The target is a TlpA family protein disulfide reductase from Halieaceae.

Target sequence: MRARTVILLLLILAGCSPAPPPGKRLELDQLRGQWVLINYWATWCKPCRQEIPELNALASQYPEVAVLGVNFDGSLGEQLAQEVREMGIAFPVLEEDPAAALGVERPAVLPTTLVIDPQGLLRPALVGPQTLASLALASGQKKPAQGAGDSGVAHEN

Starting minibinder sequence: QRRLSEEEYYERLMRENPEEFRRAMREFYTEVAGLSGEQADRLIREMPDDTAFQNYKRILRRR

A model of the two together, with the target as the first chain:
């Protein structure tokens, strides 16, 4: 029994077929009830770099919306982590391109953001760079009224 | 043997005849990317030519 316990620990460590870490693949069943936005980006894509702060803001201001990234060039591991930092991405990035699993072709234009509704239905994609306002609208979110809350008067805006 | 590759052709077109380059990109957006005319016109207006070329070059190679 004592030697088997040590062997079991070694087998766990020597379990050389590790499943991908959580968040590496699109898990739609875990995201039901949420809008899911999947942003395709690349390091050579200037509009992607300019748009990413808007996606970061969406993820921060609307936490009920799942924002996920996909590197179009297919970078993995340490290289992907470096590129995420370089681009300033503050939302999770998938390592597996979800296009095949979703039954769609990979985007022909970057940036492109795939939109999945709370029922798991694919909606029209957002092609080209987006703003916080356009992202919020596309993900079923109400745009904050100018001056709401702090100003106390939003009726005329 | 100075036949331009497709990439070299479009890179040269972008520099030397940007209107013809943009017409070619509009066709790419509508015929390959499946965009509406309005969406394609917005991208032509708003996307820098250099980025449109990089989209065309890299995405075409990977389709």
């Amino acid at each position: 029994m004592r030697a088997r316990t040590v062997i079991l620990l070694l087998l766990i460590l020597a379990g050389c077929s590790p499943a991908p870490p959580p968040g590496k693949r699109l898990e739609l069943d875990q995201l039901r009830g949420q809008w899911v936005l999947i942003n395709y980006w690349a390091t050579w894509c200037k509009p992607c770099r300019q748009e990413i702060p808007e996606l970061n803001a969406l993820a921060s201001q609307y936490p009920e919306v799942a924002v996920l990234g996909v590197n179009f060039d297919g970078s993995l591991g340490e290289q992907l982590a470096q590129e995420v930092r370089e681009m300033g991405i503050a939302f999770p990035v998938l390592e597996e391109d979800p296009a095949a699993a979703l039954g769609v072709e990979r985007p022909a234009v970057l940036p492109t953001t795939l939109v999945i509704d709370p029922q798991g239905l694919l909606r029209p994609a957002l092609v080209g760079p987006q703003t916080l306002a356009s992202l919020a609208l596309a993900s079923g979110q109400k745009k904050p009224a100018q001056g709401a809350g702090d100003s106390g008067v939003a009726h005329e805006n | 043997q100075r036949r331009l590759s497709e990439e070299e052709y479009y890179e040269r077109l972008m520099r030397e005849n940007p209107e013809e380059f943009r017409r070619a990109m509009r066709e790419f957006y509508t015929e390959v990317a499946g965009l509406s005319g309005e969406q394609a016109d917005r991208l032509i207006r708003e996307m820098p030519d250099d980025t449109a070329f990089q989209n065309y070059k890299r995405i075409l190679r990977r389709r």

All structures and binding effects described here were predicted by computation, and none is an experimental finding.

The first variant changed binder Asp50 to Ser and Asn55 to Tyr, both in helix 4. The starting design, which served as the template, had no reliable placement on the target, so neither residue had known partners. Predicted binding dropped. The variant was no easier to place, leaving no contacts to explain the decline.

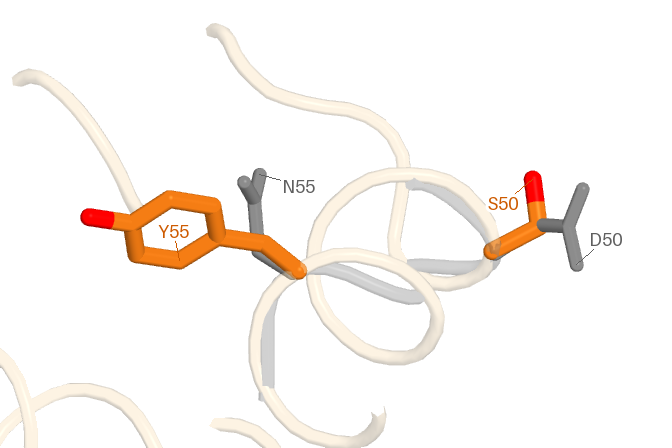
Asp50 to Ser and Asn55 to Tyr, with the old binder laid onto the new pose and no target residue near enough to draw (in close-ups, old side chains are gray, new ones orange and target residues blue). Throughout, dashed lines are the polar contacts of just the one model drawn; the text goes by what most predictions agree on, which may be fewer bonds.

The second variant changed binder Arg42 to Ser in helix 3 and Asn55 to His, again with no known contacts. Modelled engagement was reduced relative to the template. The binding position remained uncertain, and the cause unknown.

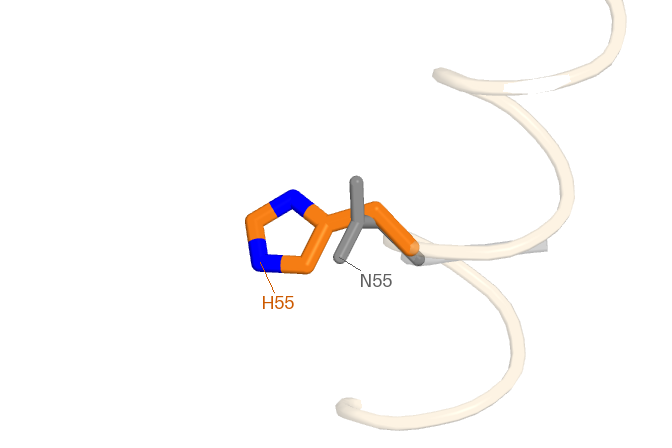
Asn55 to His, with the old binder laid onto the new pose and no target residue near enough to draw.

Next, binder Glu27 to Arg in helix 2 was combined with Arg58 to His in helix 4, neither old residue having a defined partner. The prediction was a far better binder, which became the template. His58 lay against the target's Trp44, while Arg27 made no consistent contact. A compact ring may suit the tryptophan's flat face better than a long, charged chain, although the two substitutions were not tested apart.

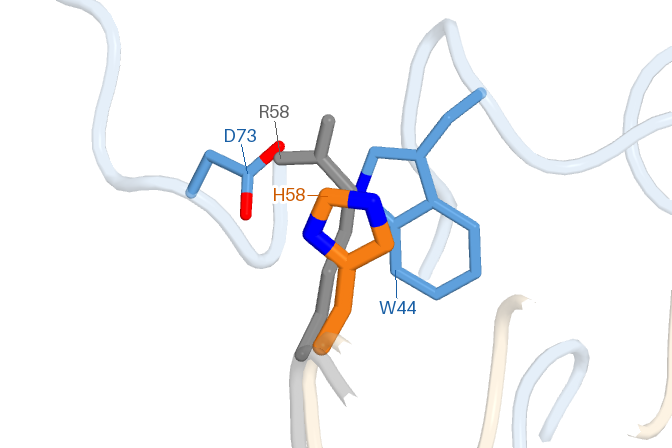
Arg58 to His, with target Trp44 and Asp73.

In binder helix 3, Gln39 to Glu was paired with Arg42 to Lys. Gln39 had no regular partner, and Arg42 hydrogen-bonded to the backbone of target Val127. Computed binding fell sharply, and the variant lost its defined position. Lysine may have been unable to reproduce the arginine's bond in this arrangement.

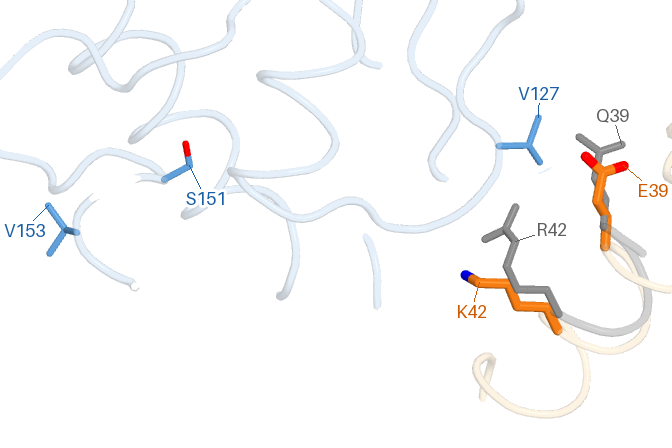
Gln39 to Glu and Arg42 to Lys, with target Val127, Ser151 and Val153.

Another variant changed binder Glu46 to Phe in helix 3 and Ile59 to Leu in helix 4. Glu46 only grazed target Val153, whereas Ile59 nestled among target Trp44, Phe72, Ala108 and Leu110. Predicted engagement was greatly reduced, with no dependable docking. Leucine branches farther from the backbone than isoleucine and may have fitted this nonpolar patch poorly, though the bulky phenylalanine could also have been responsible.

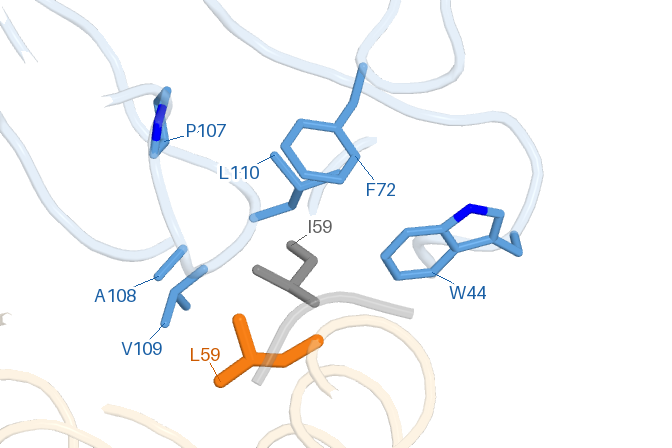
Ile59 to Leu, with target Trp44, Phe72, Pro107, Ala108, Val109 and Leu110.

Binder Phe28 to Val in helix 2 came with Met47 to Ser in the loop before helix 4. Phe28 had no lasting target contact, and Met47 rested on target Pro129. The model indicated a much better binder, and this variant became the template.

Val28 also lacked a steady partner and Ser47 merely brushed target Pro47, but the whole binder shifted. Its Leu35 now met target Val109, Gln39 met target Val127, and Arg42 hydrogen-bonded to the backbone of target Pro129. Binder Ile59 left target Trp44, Phe72 and Leu110. The smaller side chains probably allowed a better overall seating, a benefit that could not be assigned to either alone.

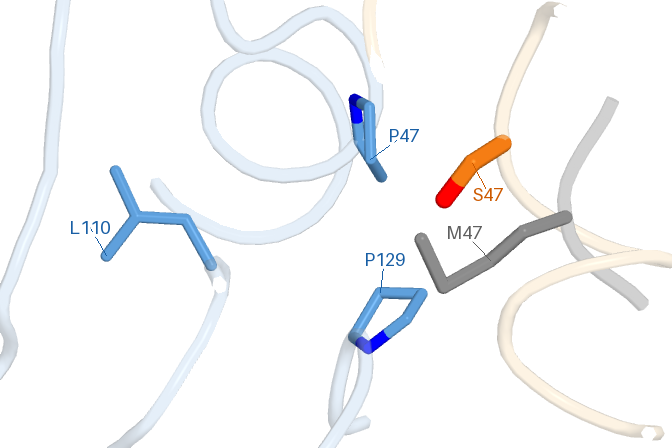
Met47 to Ser, with target Pro47, Leu110 and Pro129.

Binder Ser47 to Trp was then combined with Thr51 to Tyr in helix 4. Ser47 had only its light touch on target Pro47, while Thr51 fitted against target Trp44, Cys45 and Pro47 and hydrogen-bonded to the backbone of target Trp44 and Lys46. Predicted binding dropped steeply.

Trp47 reached target Pro129, and Tyr51 leaned on target Pro47 and Leu110, bonding to the latter's backbone. However, the threonine's bonds disappeared, and binder Leu43, Glu46 and Pro48 parted from target Val109, Pro129 and Lys46, respectively. The large rings apparently made local contacts at the expense of the wider fit.

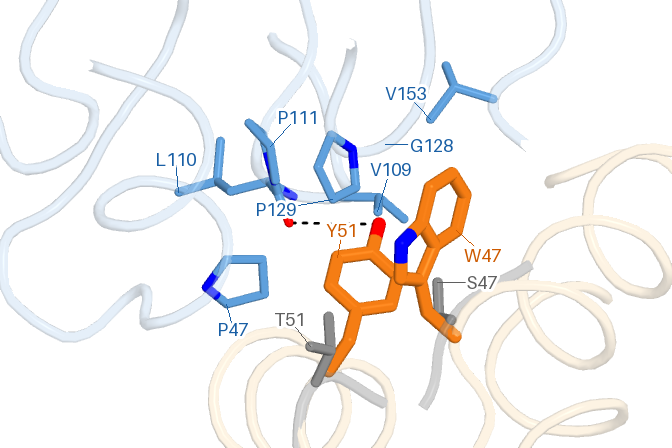
Ser47 to Trp and Thr51 to Tyr, with the old binder laid onto the new pose and target residues including Pro47, Leu110 and Pro129.

The next substitutions were binder Glu46 to Asp and His58 to Tyr. Glu46 lay on target Pro129, and His58 on target Trp44 and Phe72. Modelled engagement was far below the template's. Both replacements kept these partners, and Tyr58 added a hydrogen bond to target Asp73, but binder Arg42 lost its bond to the backbone of target Pro129. A subtle displacement may have contributed, though the contacts hardly explained so large a loss.

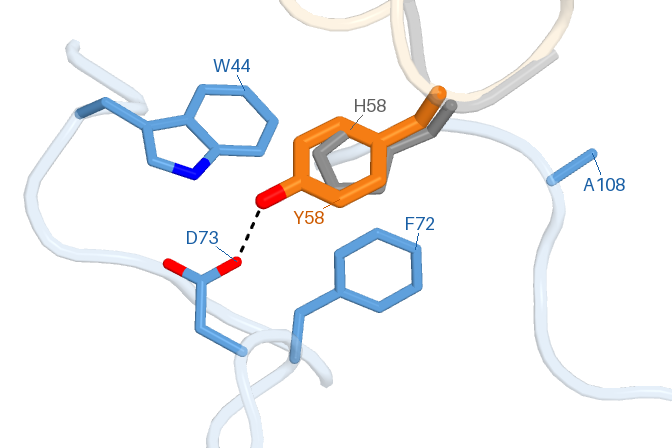
His58 to Tyr, with target Trp44, Phe72, Asp73 and Ala108.

In binder helix 4, Ile59 to Lys accompanied Arg62 to Leu. Ile59 covered target Ala108 and Val109. Arg62 formed a salt bridge with target Glu105, hydrogen-bonded to the backbone of target Arg106 and Pro107, and lay along target Ala108. The result was a far weaker predicted binder with no settled position. Placing charge on a nonpolar surface while removing it from a polar site probably hurt at both places.

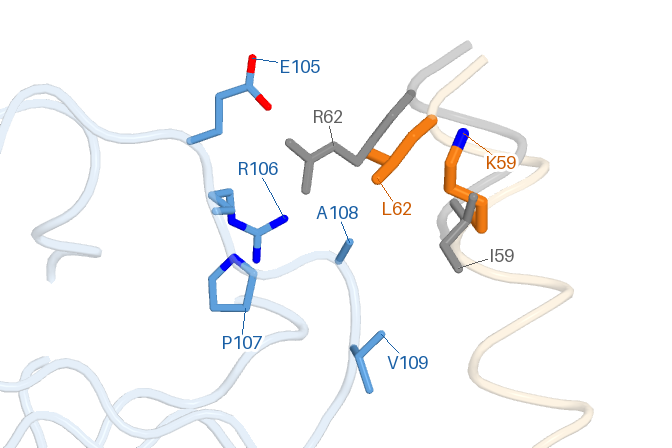
Ile59 to Lys and Arg62 to Leu, with target Glu105, Arg106, Pro107, Ala108 and Val109.

Binder Pro48 to Leu was paired with Arg62 to Tyr. Pro48, in the loop, rested against target Lys46, and Arg62 held the target loop from Glu105 to Ala108. Computed binding fell heavily, and the docking became uncertain. Tyrosine can donate a hydrogen bond but cannot supply arginine's positive charge, and losing proline may also have loosened the binder's loop.

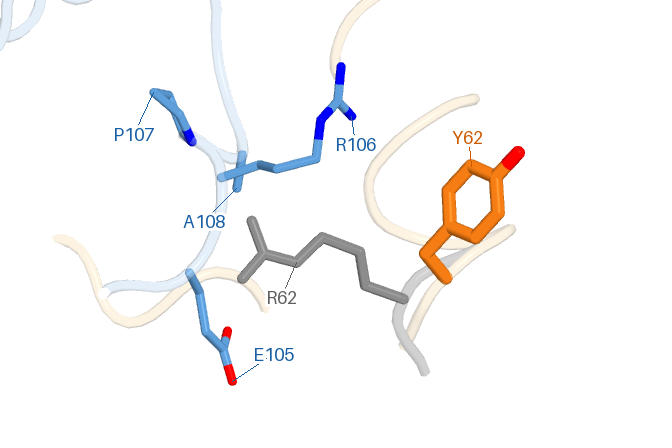
Arg62 to Tyr, with target Glu105, Arg106, Pro107 and Ala108.

Binder Leu35 to Thr, in the loop before helix 3, was tried with His58 to Glu. Leu35 spanned target Val109 and Val127, and His58 met target Trp44 and Phe72. Predicted engagement was much reduced, without a reliable placement. Both substitutions plausibly weakened packing, and the glutamate may have been repelled by nearby target Asp73.

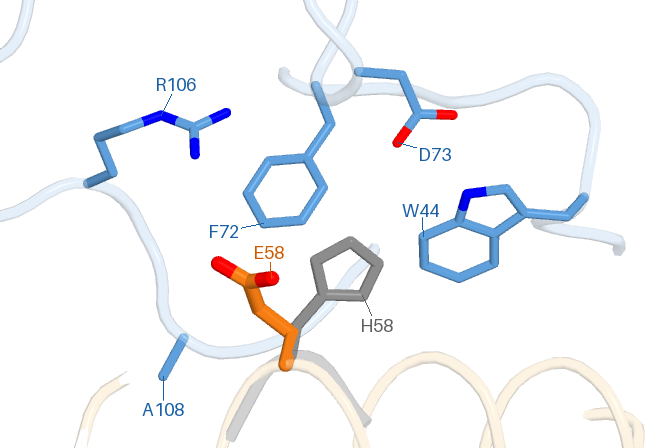
His58 to Glu, with the variant laid onto the earlier pose and target residues including Trp44, Phe72 and Asp73.

Binder His58 to Val and Ile59 to Val altered the neighbours facing target Trp44 and Phe72, and target Ala108 and Val109, respectively. This gave a far worse binder in the model. Val58 still reached both aromatic rings, but Val59 scarcely reached its partners. The shorter side chains likely left the interface underfilled.

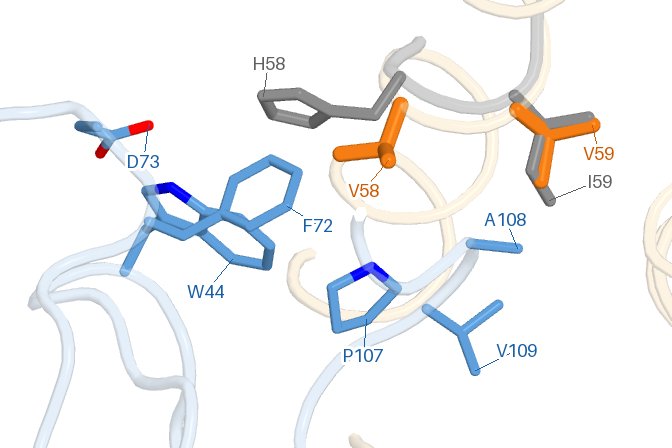
His58 to Val and Ile59 to Val, with target residues including Trp44, Phe72, Ala108 and Val109.

The following variant changed binder Leu43 to Tyr in helix 3 and Pro48 to Trp. Leu43 sat against target Val109 and Val127, and Pro48 against target Lys46. Predicted binding dropped greatly, and no clear binding position emerged. Either large ring could have crowded a closely fitted surface.

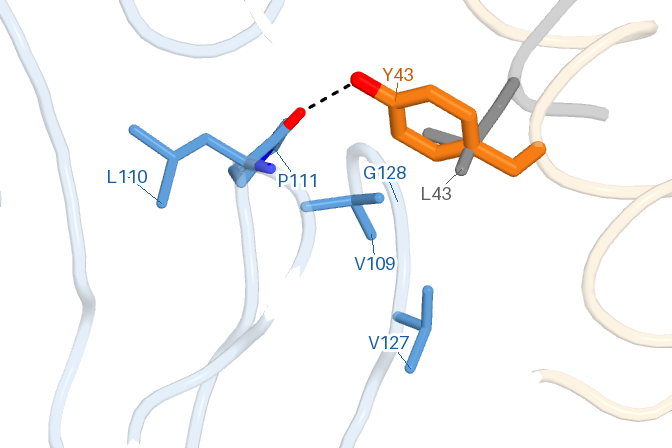
Leu43 to Tyr, with target Val109, Leu110, Pro111, Val127 and Gly128.

Binder Leu35 to Tyr was combined with Glu46 to Lys, replacing side chains that touched target Val109 and Val127, and target Pro129, respectively. Modelled engagement was sharply reduced, and the complex was poorly defined. Like threonine, tyrosine may have matched the valines less well than leucine, but the charge reversal at binder position 46 was another possible cause.

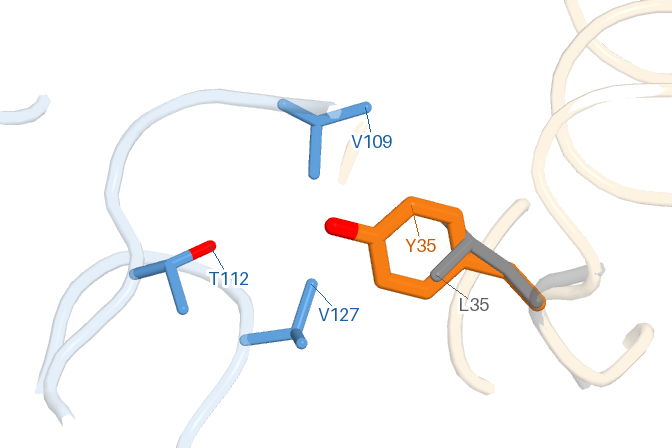
Leu35 to Tyr, with the variant laid onto the earlier pose and target Val109, Thr112 and Val127.

Binder Tyr29 to Phe in helix 2 came with Arg62 to Phe. Tyr29 contacted target Val109, and Arg62 bridged to target Glu105 and the adjoining backbone. The prediction was a much poorer binder that could not be placed reliably. Tyr29 lost only a hydroxyl, so removal of the arginine's charge and hydrogen bonds seemed the likelier cause, consistent with its other replacements.

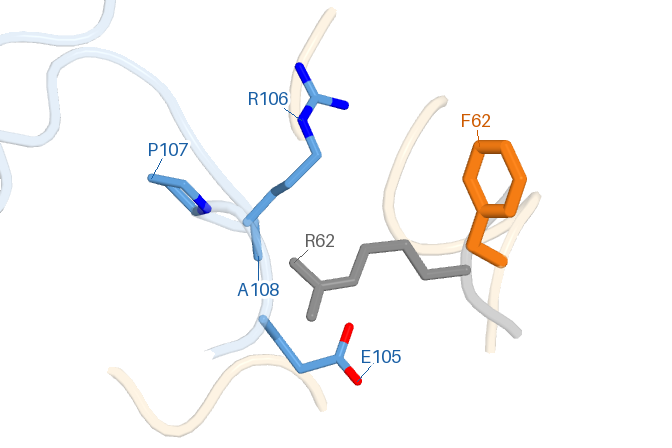
Arg62 to Phe, with the variant laid onto the earlier pose and target Glu105, Arg106, Pro107 and Ala108.

Binder Gln39 to Glu and Arg42 to Lys were tried again on the current template. Here Gln39 lay against target Val127, and Arg42 bonded to the backbone of target Pro129. Predicted binding rose, and the variant became the template.

Glu39 kept its contact, while Lys42 preserved the hydrogen bond and also settled against target Gly128 and Pro129. Glutamate and lysine three residues apart might additionally have steadied the helix. The same pair had been strongly unfavorable before the binder shifted, suggesting that its value depended on which stretch of target backbone lay within reach.

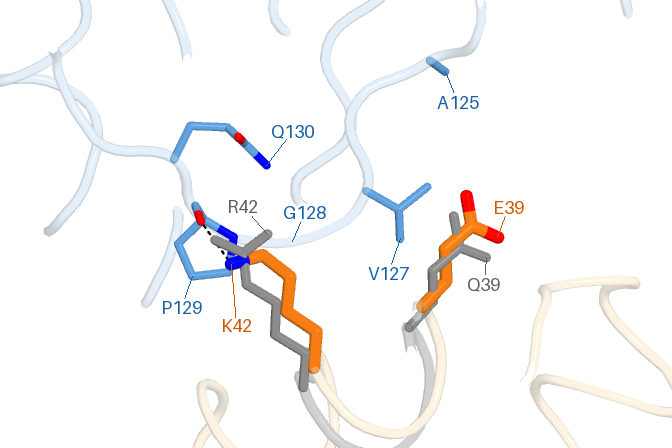
Gln39 to Glu and Arg42 to Lys, with target Ala125, Val127, Gly128, Pro129 and Gln130.

In binder helix 3, Leu43 to Ala was paired with Glu46 to Leu. Leu43 contacted target Val109 and Val127, and Glu46 contacted target Pro129. Computed engagement fell far below the template's, with no stable placement. Alanine probably left a gap over the valines. Together with the tyrosine variant, this suggested a need for intermediate size at position 43, although Leu46 may have contributed.

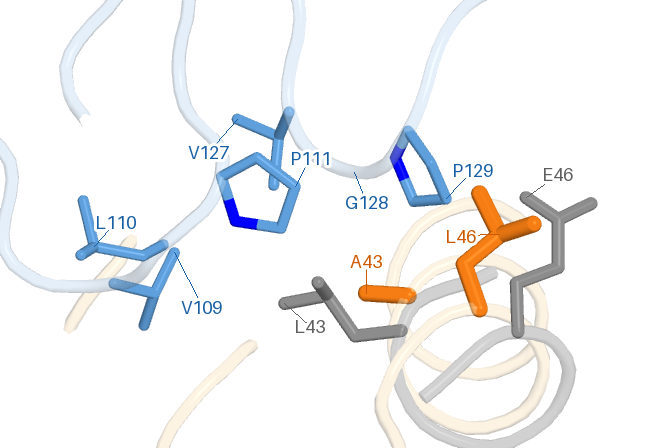
Leu43 to Ala and Glu46 to Leu, with the variant laid onto the earlier pose and target residues including Val109, Val127 and Pro129.

Binder Thr51 to Glu was combined with Gln54 to Asp in helix 4. Thr51 fitted against target Trp44, Cys45 and Pro47 and bonded to the backbone of target Lys46, while Gln54 lay on target Trp44. The model gave a far worse binder whose position was unresolved. Carboxylates were probably costly to bury here, and glutamate, like tyrosine, may have been too long for the threonine's niche.

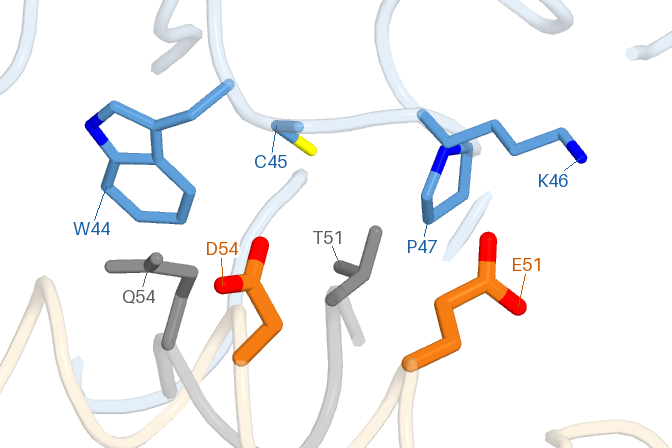
Thr51 to Glu and Gln54 to Asp, with target Trp44, Cys45, Lys46 and Pro47.

The best design overall carried Glu27 to Arg, Phe28 to Val, Gln39 to Glu, Arg42 to Lys, Met47 to Ser and Arg58 to His. It was predicted to bind far better than the starting design, through a confidently modelled interface.

Final sequence: QRRLSEEEYYERLMRENPEEFRRAMRRVYTEVAGLSGEEADKLIRESPDDTAFQNYKHILRRR

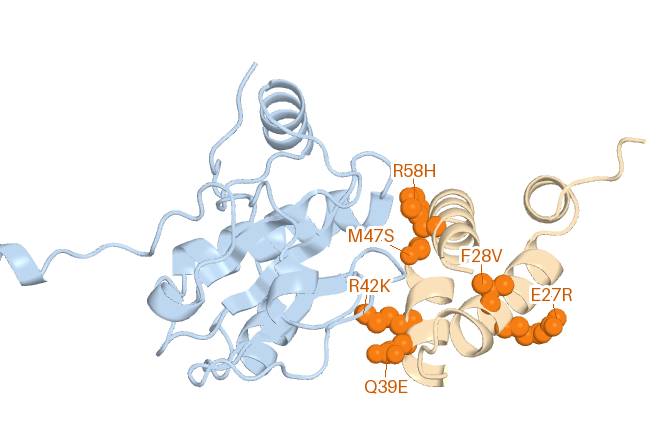
The whole final complex, with the target pale blue, the binder pale orange and side chains that differ from the start shown as orange spheres.

Because substitutions always came in pairs, preferences at single positions remained inferences. The predictions favored closely sized nonpolar side chains over the target's Ala108, Val109 and Val127, supplied by binder Leu35, Leu43 and Ile59 with support from Tyr29. Around target Trp44, they favored a compact ring at binder His58, which also met target Phe72, a neutral Gln54, and a small hydroxyl-bearing Thr51 beside target Cys45 and Pro47.

Polar anchors completed the modelled interface. Binder Arg62 paired with target Glu105 and the backbone of target Arg106, while binder Asp50 formed a salt bridge with target Lys46 and binder Asn55 bonded to the backbone of target Leu110. Binder Lys42 bonded to the backbone of target Pro129, flanked by binder Glu39 on target Val127 and Glu46 on target Pro129. In the binder's loop, a small Ser47 and a rigid Pro48 were favored.

The predictions argued against bulky rings at binder positions 35, 43, 47, 48 and 51, shortened or charged side chains on the nonpolar patches, and any uncharged replacement tried for Arg62. They favored preserving the fit of the whole interface over gaining a new local contact.